Binder design review: a minibinder against a bacterial nucleotidyltransferase domain

Target sequence: MHRILTDNMDKIKVLCIRHNVKSLHAFGSVCTDKFDINSDIDLLISFKPMNYAEYGDTYFELAEKFEFLFKRPVDLITDKSLSNPYFIESVNLTKIPVYEA

Starting binder sequence: SEEERAVAESINRFLRRLYPGLSEAELRRLAAPYAERFVRAFMGDDPERVERIARAIVRLYQETRREARQ

The predicted pose of the binder on its target:
């Protein structure tokens, strides 16, 4: 697991608890040797059940807080937003667990 | 719908917090992309729902400005 994740693990866990996260996985370049200063961070997120207003309040605030924490763009993806089967397979094969409630 | 209005209220609150002093023109530019991000994340690919939520975000902003002038 890349140092940008492990060095921030306590802060990541606090954010996940505060924002009703069920699970968080990293995928993409942060899970490879190609991760560098210009790389975005790709995260797959699942939330504990909420209504849509609560999802709205939670999702955007958490995305902003992750970008502040990692000092780079964060792509915060849900299972619902995955539609390409080749991309879904790639994510599932390469993803690394970061947080599990 | 009531769900769509509730989402629009959430996005409107977030945008106003993130960008204090946001003009109506700037809000109109941001409403559609933020509505799209939410709909894709939680509701599926539905362009009509995106449009309805984006319009509701703008209406809520206009209502807030009218109330503040009173």
């Amino acid at each position: 697991m890349h140092r940008i994740l492990t060095d921030n693990m306590d802060k990541i866990k606090v954010l996940c608890i505060r924002h009703n996260v069920k699970s968080l996985h990293a995928f993409g370049s942060v899970c490879t040797d190609k991760f560098d200063i210009n790389s975005d961070i790709d995260l797959l997120i699942s939330f504990k059940p909420m209504n849509y207003a609560e999802y709205g309040d939670t999702y955007f605030e958490l995305a902003e807080k992750f970008e502040f924490l990692f000092k780079r763009p964060v792509d915060l993806i849900t299972d619902k937003s995955l539609s390409n089967p080749y991309f879904i397979e790639s994510v599932n094969l390469t993803k690394i667990p970061v947080y599990e409630a | 719908s009531e769900e769509e209005r509730a989402v629009a209220e959430s996005i409107n609150r977030f945008l106003r917090r993130l960008y204090p002093g946001l003009s109506e023109a700037e809000l109109r530019r941001l409403a559609a992309p933020y509505a799209e991000r939410f709909v894709r994340a939680f509701m599926g690919d539905d362009p009509e729902r995106v449009e309805r939520i984006a319009r509701a975000i703008v209406r809520l902003y206009q209502e807030t400005r009218r109330e503040a002038r009173q």

The site on this bacterial nucleotidyltransferase domain-containing protein centered on a helical stretch from Y52 to E67. It offered aromatic surface at Y52, Y55, Y59 and F60, and acidic groups at D57, E61 and E64. Target F47, a strand from V74 to I77 and the loop residue T78 lay alongside.

The 70-residue binder met this site with two helices. From helix 1, E3 and V7 lay against target Y52, I11 and F14 against F60, and S10 and R13 made polar bonds to D57. Helix 2 placed Y34, R37, F38, A41, F42 and M43 along the aromatic surface. All structures and binding changes described here were computed by a model, and none was measured. Each design was built on, and compared with, the best one so far, called the baseline.

Design 1. A41F, in helix 2, was computed to be strongly unfavorable. Binder A41 had rested against target Y59 and hydrogen-bonded through its backbone to T78. Phenylalanine kept both and reached I77 and S81. Elsewhere, binder R17 gained a salt bridge to target E64, while binder R37 lost contact with F60. The ring may have been too bulky to sit here without disturbing its neighbors, despite touching more of the target.

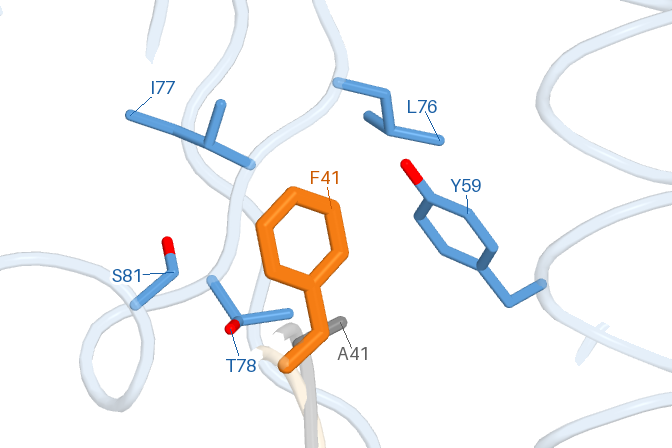
A41F near target Y59, I77, T78 and S81, with the old side chain in gray, the new one in orange and target residues in blue. These views use one predicted model apiece and draw its polar contacts as dashes; a bond that most other predictions lack is treated as absent in the text.

Design 2. With E3K in helix 1 and A41I in helix 2, the binder was far less likely to bind, by the model. Binder E3 had lain against target Y52, and A41 against Y59, but the variant could not be placed reliably. A reversed charge near an aromatic ring or a branched side chain in a close fit could have been responsible.

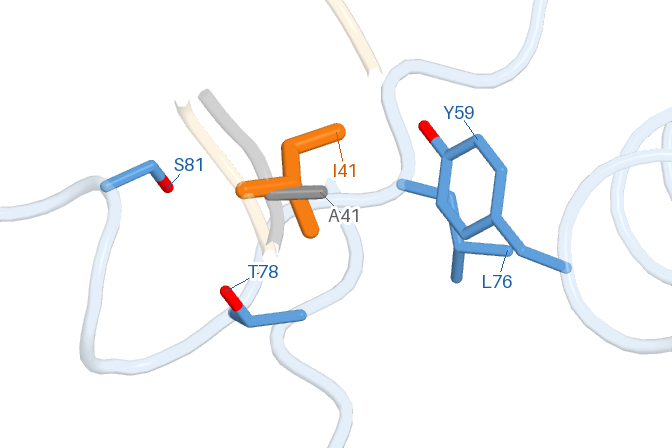
A41I beside target Y59, L76, T78 and S81.

Design 3. R13F in helix 1 and F42Y in helix 2 were together predicted to impair binding severely. No trustworthy pose emerged. The first replacement removed the charge that had paired with target D57. The second added a hydroxyl to a ring nestled among target F47, Y52, Y55, Y59 and T78, where a polar group might lack room or a partner.

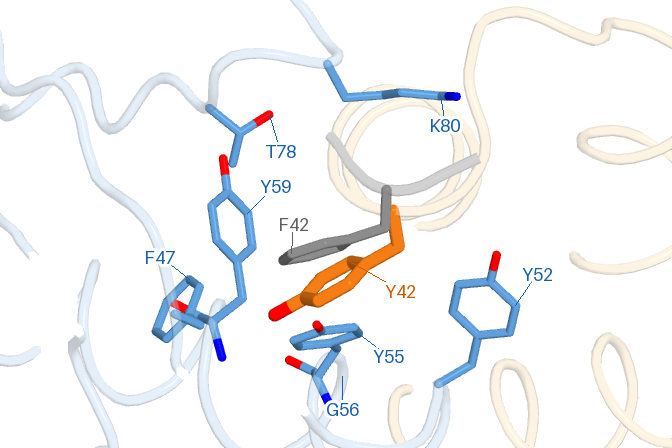
F42Y overlaid on the earlier design's pose, among target F47, Y52, Y55, Y59 and T78.

Design 4. A41L, in helix 2, left the modelled interface about as good as before, and the baseline stood. Leucine preserved the contact with target Y59 and the backbone bond to T78, and also reached I77. Smaller than phenylalanine and branching farther from the backbone than isoleucine, it apparently fitted, though the added contact brought no evident benefit.

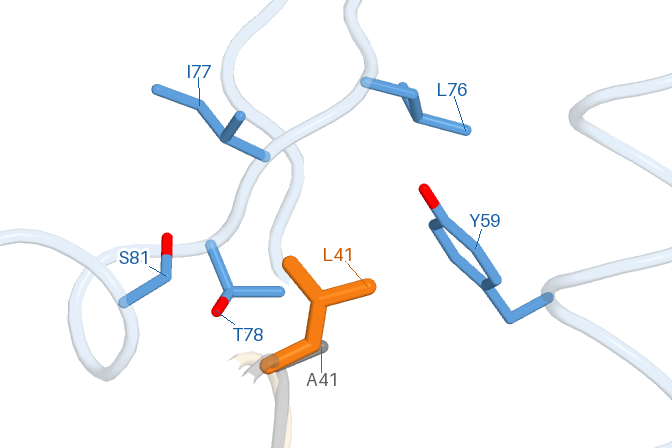
A41L with target Y59, L76, I77, T78 and S81.

Design 5. The modelled interface deteriorated sharply with E3Q and A6M, both in helix 1. Glutamine lay against target Y52 as glutamate had, and methionine made fuller contact with target A53, which alanine had only grazed. These contacts did not explain the decline, and neither replacement could be singled out.

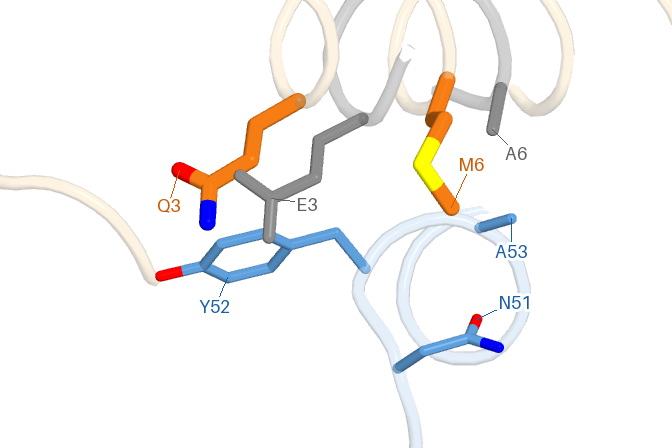
E3Q and A6M near target N51, Y52 and A53.

Design 6. L18I in helix 1 and Y34W in helix 2 were computed to be highly unfavorable as a pair. Isoleucine, like leucine, hardly reached target E64, and tryptophan took over tyrosine's contact with target F60. Binder R17 gained a salt bridge to E64 and binder R37 a contact with Y59, while binder S10 drew away from target G56. The larger ring or the beta-branched isoleucine may have shifted the helices, but the cause was unclear.

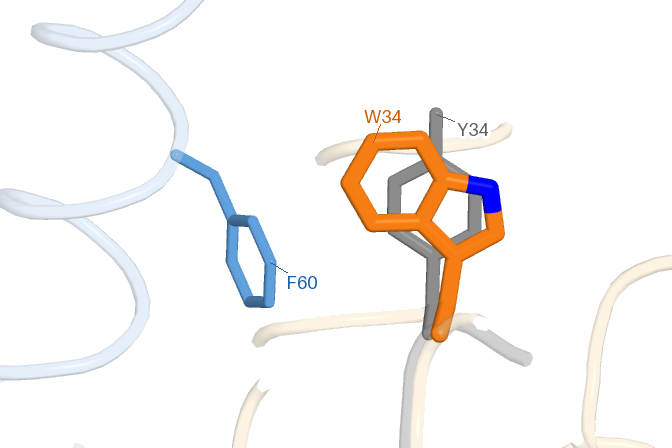
Y34W beside target F60.

Design 7. R37E and F38D, neighbors in helix 2, made the binder much less likely to bind, by the model. Binder R37 had leaned on target F60, and F38 had covered Y52, Y55, G56 and F60. The variant had no dependable placement. Losing a central ring while bringing two carboxylates toward an aromatic, already acidic surface was a plausible reason.

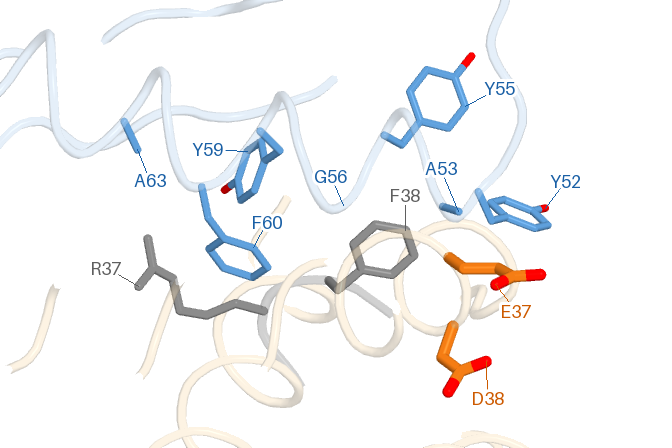
R37E and F38D overlaid on the earlier design's pose, near target Y52, Y55, G56, Y59 and F60.

Design 8. A large loss of binding was predicted for F14H in helix 1 combined with F38L in helix 2. Both phenylalanines had contacted target F60, and the model could not settle on a pose without them. Histidine is smaller and more polar, and leucine lacks a flat aromatic face, so the pair probably thinned the hydrophobic cover around F60.

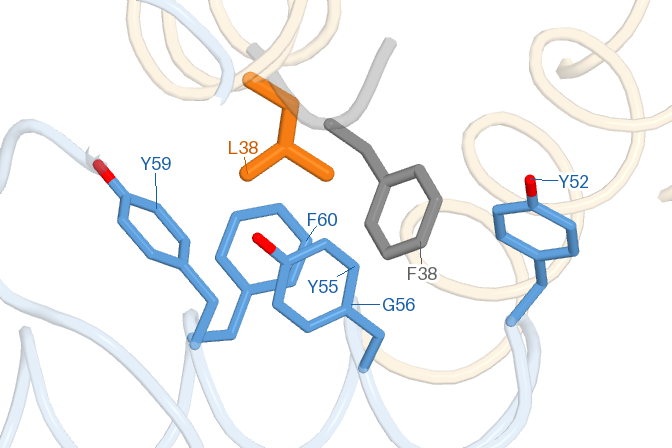
F38L among target Y52, Y55, G56, Y59 and F60.

Design 9. A6L, in helix 1, was computed to be essentially neutral and was not kept. Leucine only brushed target A53, as alanine had. In this pose the position seemed too peripheral for extra hydrophobic bulk to matter.

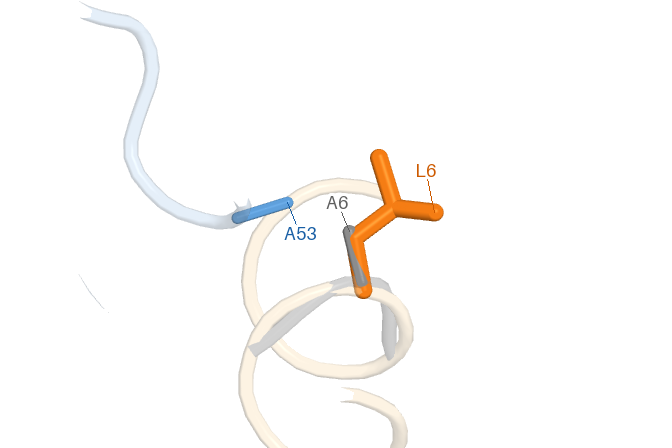
A6L next to target A53.

Design 10. L18K, in helix 1, was predicted to improve binding and became the baseline. Leucine had scarcely reached target E64, whereas lysine lay along it and formed a salt bridge. A long, positively charged side chain suited this acidic edge, and because the replacement was made alone, the gain could be assigned to it.

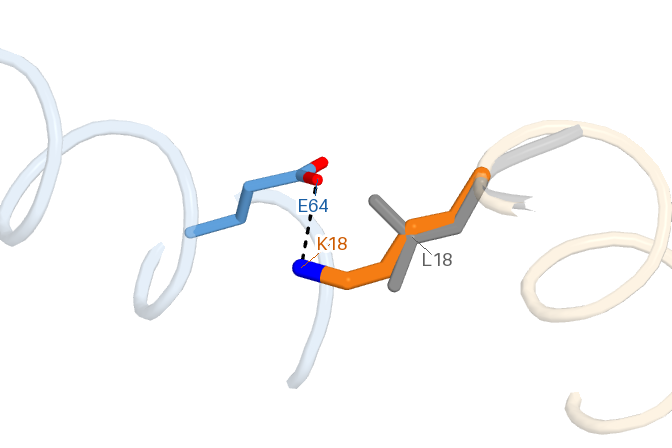
L18K beside target E64.

Design 11. With E3Q and V7E in helix 1, the modelled interface improved, and both were carried forward. Glutamine remained against target Y52, while the new glutamate made only glancing contact where valine had pressed on that ring. Binder A6 settled against Y52 and A53, and binder S10 exchanged a hydrogen bond to target D57 for one to the backbone of G56. Binder F38 lost its Y52 contact, and binder R40 lost a backbone bond to target S81. This suggested that helix 1 had reseated itself. Neither replacement was isolated, and E3Q had also been part of the unfavorable design 5.

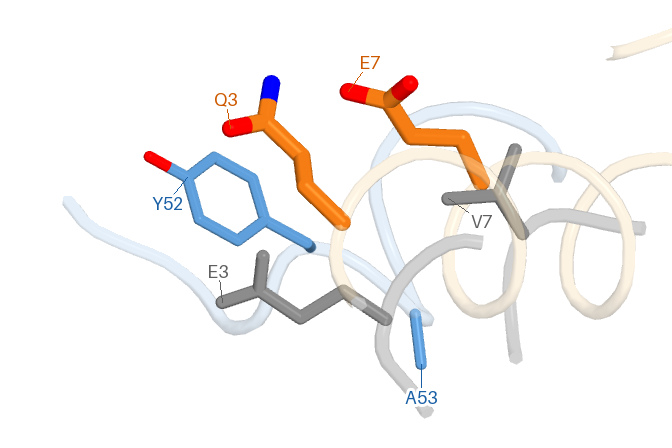
E3Q and V7E near target Y52 and A53.

Design 12. S10T and R13Y, both in helix 1, were predicted to impair binding greatly. The resulting pose was too uncertain to interpret. Binder S10 had hydrogen-bonded to the backbone of target A53, G56 and D57, and R13 had bonded to the A53 backbone and paired with the charge of D57. Threonine's extra methyl may have crowded this close approach, and tyrosine could not supply the salt bridge.

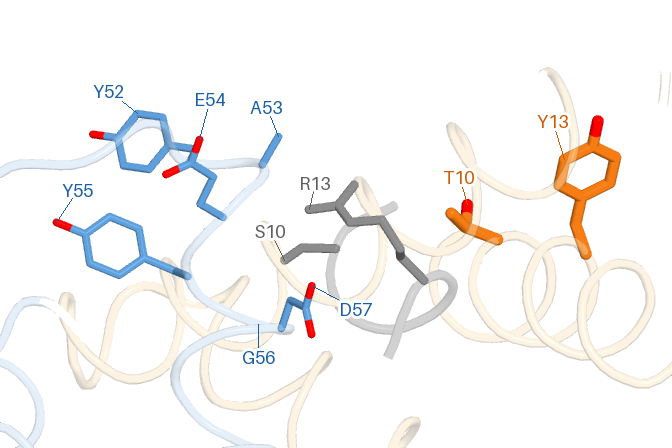
S10T and R13Y overlaid on the earlier design's pose, near target A53, G56 and D57.

Design 13. The binder was less likely to bind, by the model, with A6G and R13N in helix 1. Glycine retained only faint contact with target Y52 and A53. The short, neutral asparagine hardly reached D57 and lost both the salt bridge and the bond to the A53 backbone. Either loss could have mattered, as could glycine's tendency to loosen a helix.

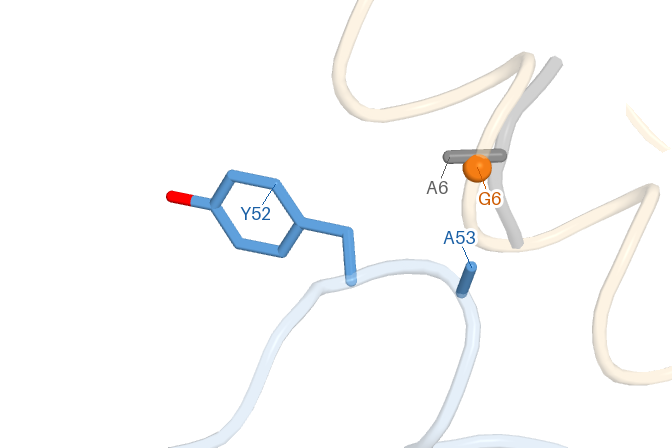
A6G beside target Y52 and A53.

Design 14. K18Y in helix 1 and F38W in helix 2 caused the modelled interface to deteriorate markedly. Tyrosine gave up the salt bridge to target E64 for a hydrogen bond to E61. Tryptophan contacted Y55, G56 and F60 as phenylalanine had, but binder Q3 left target Y52, and binder S10 lost its G56 contact and its bond to the D57 backbone. Beyond the lost charge, the larger ring may have pried helix 1 away.

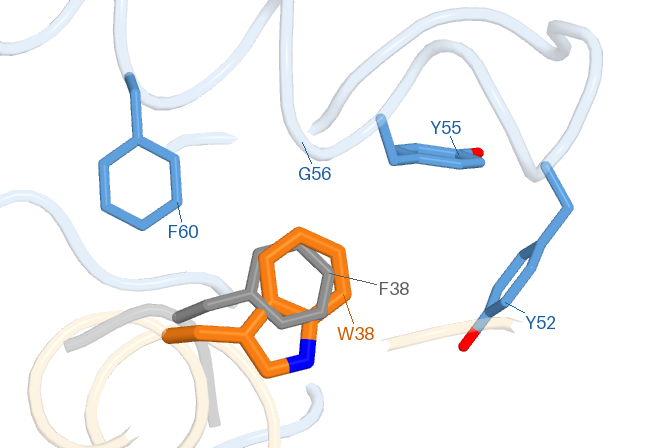
F38W among target Y52, Y55, G56 and F60.

Design 15. A6L and R16L, both in helix 1, were computed to be favorable and entered the baseline. Leucine at position 6 lay against target Y52 and A53, as alanine had, while position 16 made no persistent target contact before or after. A6L had been neutral in design 9, but the position had since moved against the target, where a larger side chain might bury more surface. R16L might instead have acted through the binder's own structure. The contacts could not separate these explanations.

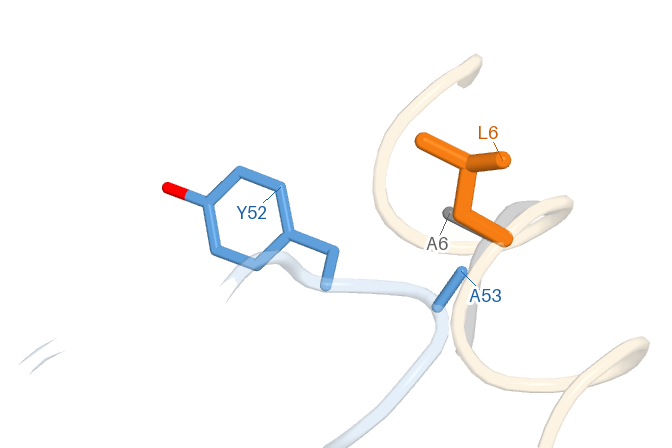
A6L beside target Y52 and A53.

Design 16. F14Y in helix 1 with Y34V in helix 2 was predicted to impair binding. Tyrosine at position 14 kept the contacts with target D57, F60 and E61, and hydrogen-bonded to E64 where phenylalanine had simply rested against it. Valine still touched F60, but it offers less surface than tyrosine and favors helices less. That may have outweighed the new bond, or the added hydroxyl may itself have been costly.

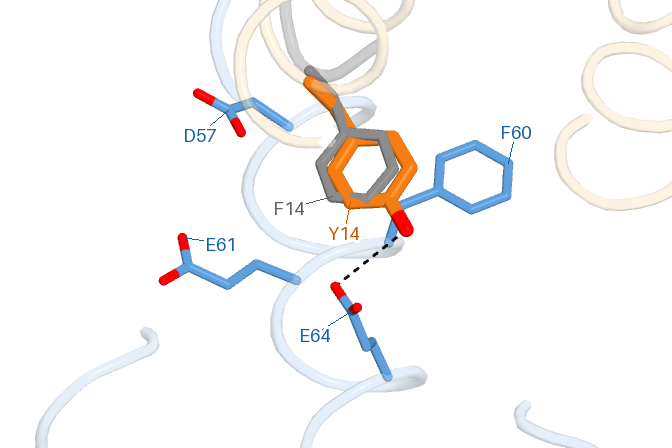
F14Y with target D57, F60, E61 and E64.

Design 17. For Q3L in helix 1 and F42V in helix 2, the computed effect was strongly unfavorable. Leucine stayed against target Y52 but could not make glutamine's hydrogen bond to it. Valine kept the Y55 contact and made a backbone bond to T78, but lost the ring's packing against F47, Y59 and T78. Binder F38 gained contact with Y59 as binder R37 lost it, and binder S10 gained a bond to the target Y55 backbone. These adjustments apparently could not offset an underfilled pocket and the missing bond.

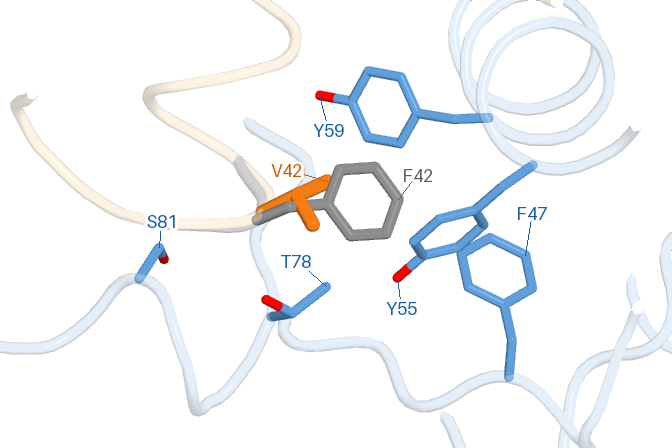
F42V among target F47, Y55, Y59, T78 and S81.

The best overall was design 15, carrying E3Q, A6L, V7E, R16L and L18K. It had a confidently modelled interface and was far more likely to bind than the starting design, by the model.

Final binder sequence: SEQERLEAESINRFLLRKYPGLSEAELRRLAAPYAERFVRAFMGDDPERVERIARAIVRLYQETRREARQ

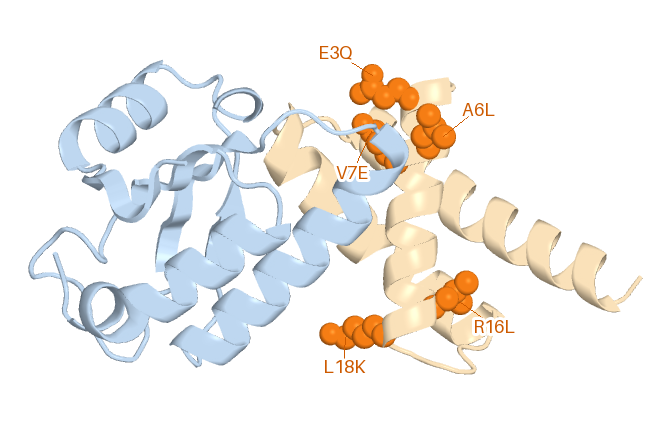
The whole final complex, with the target in pale blue, the binder in pale orange and side chains that differ from the start as orange spheres.

The predictions favored an aromatic core, with binder F42 among target F47, Y55, Y59 and T78, binder F38 over Y55, G56 and F60, and binder I11, F14 and Y34 around F60. Every design that altered one of those binder rings fared worse, although each carried a second replacement. At binder position 41, whose backbone bonded to target T78 and S81, alanine sufficed and leucine was tolerated.

Around that core, the predictions favored positive charge facing the target's acids. Binder K18 opposite E64 was the only gain traced to a single replacement. In the final model, binder R13 also paired with D57, R17 with D57 and E61, R37 with E67 and R40 with D75. Along helix 1, the favored arrangement kept a small hydrogen-bonding serine at position 10 against the target backbone, with Q3 bonded to target Y52 and L6 against Y52 and A53. Binder E7 and L16 were supported only as members of pairs.

The predictions argued against phenylalanine at binder position 41 and, less conclusively, against resizing the core rings, placing acids at positions 37 and 38, or removing the charge at 13 or 18. Extra contacts alone were a poor guide to predicted binding.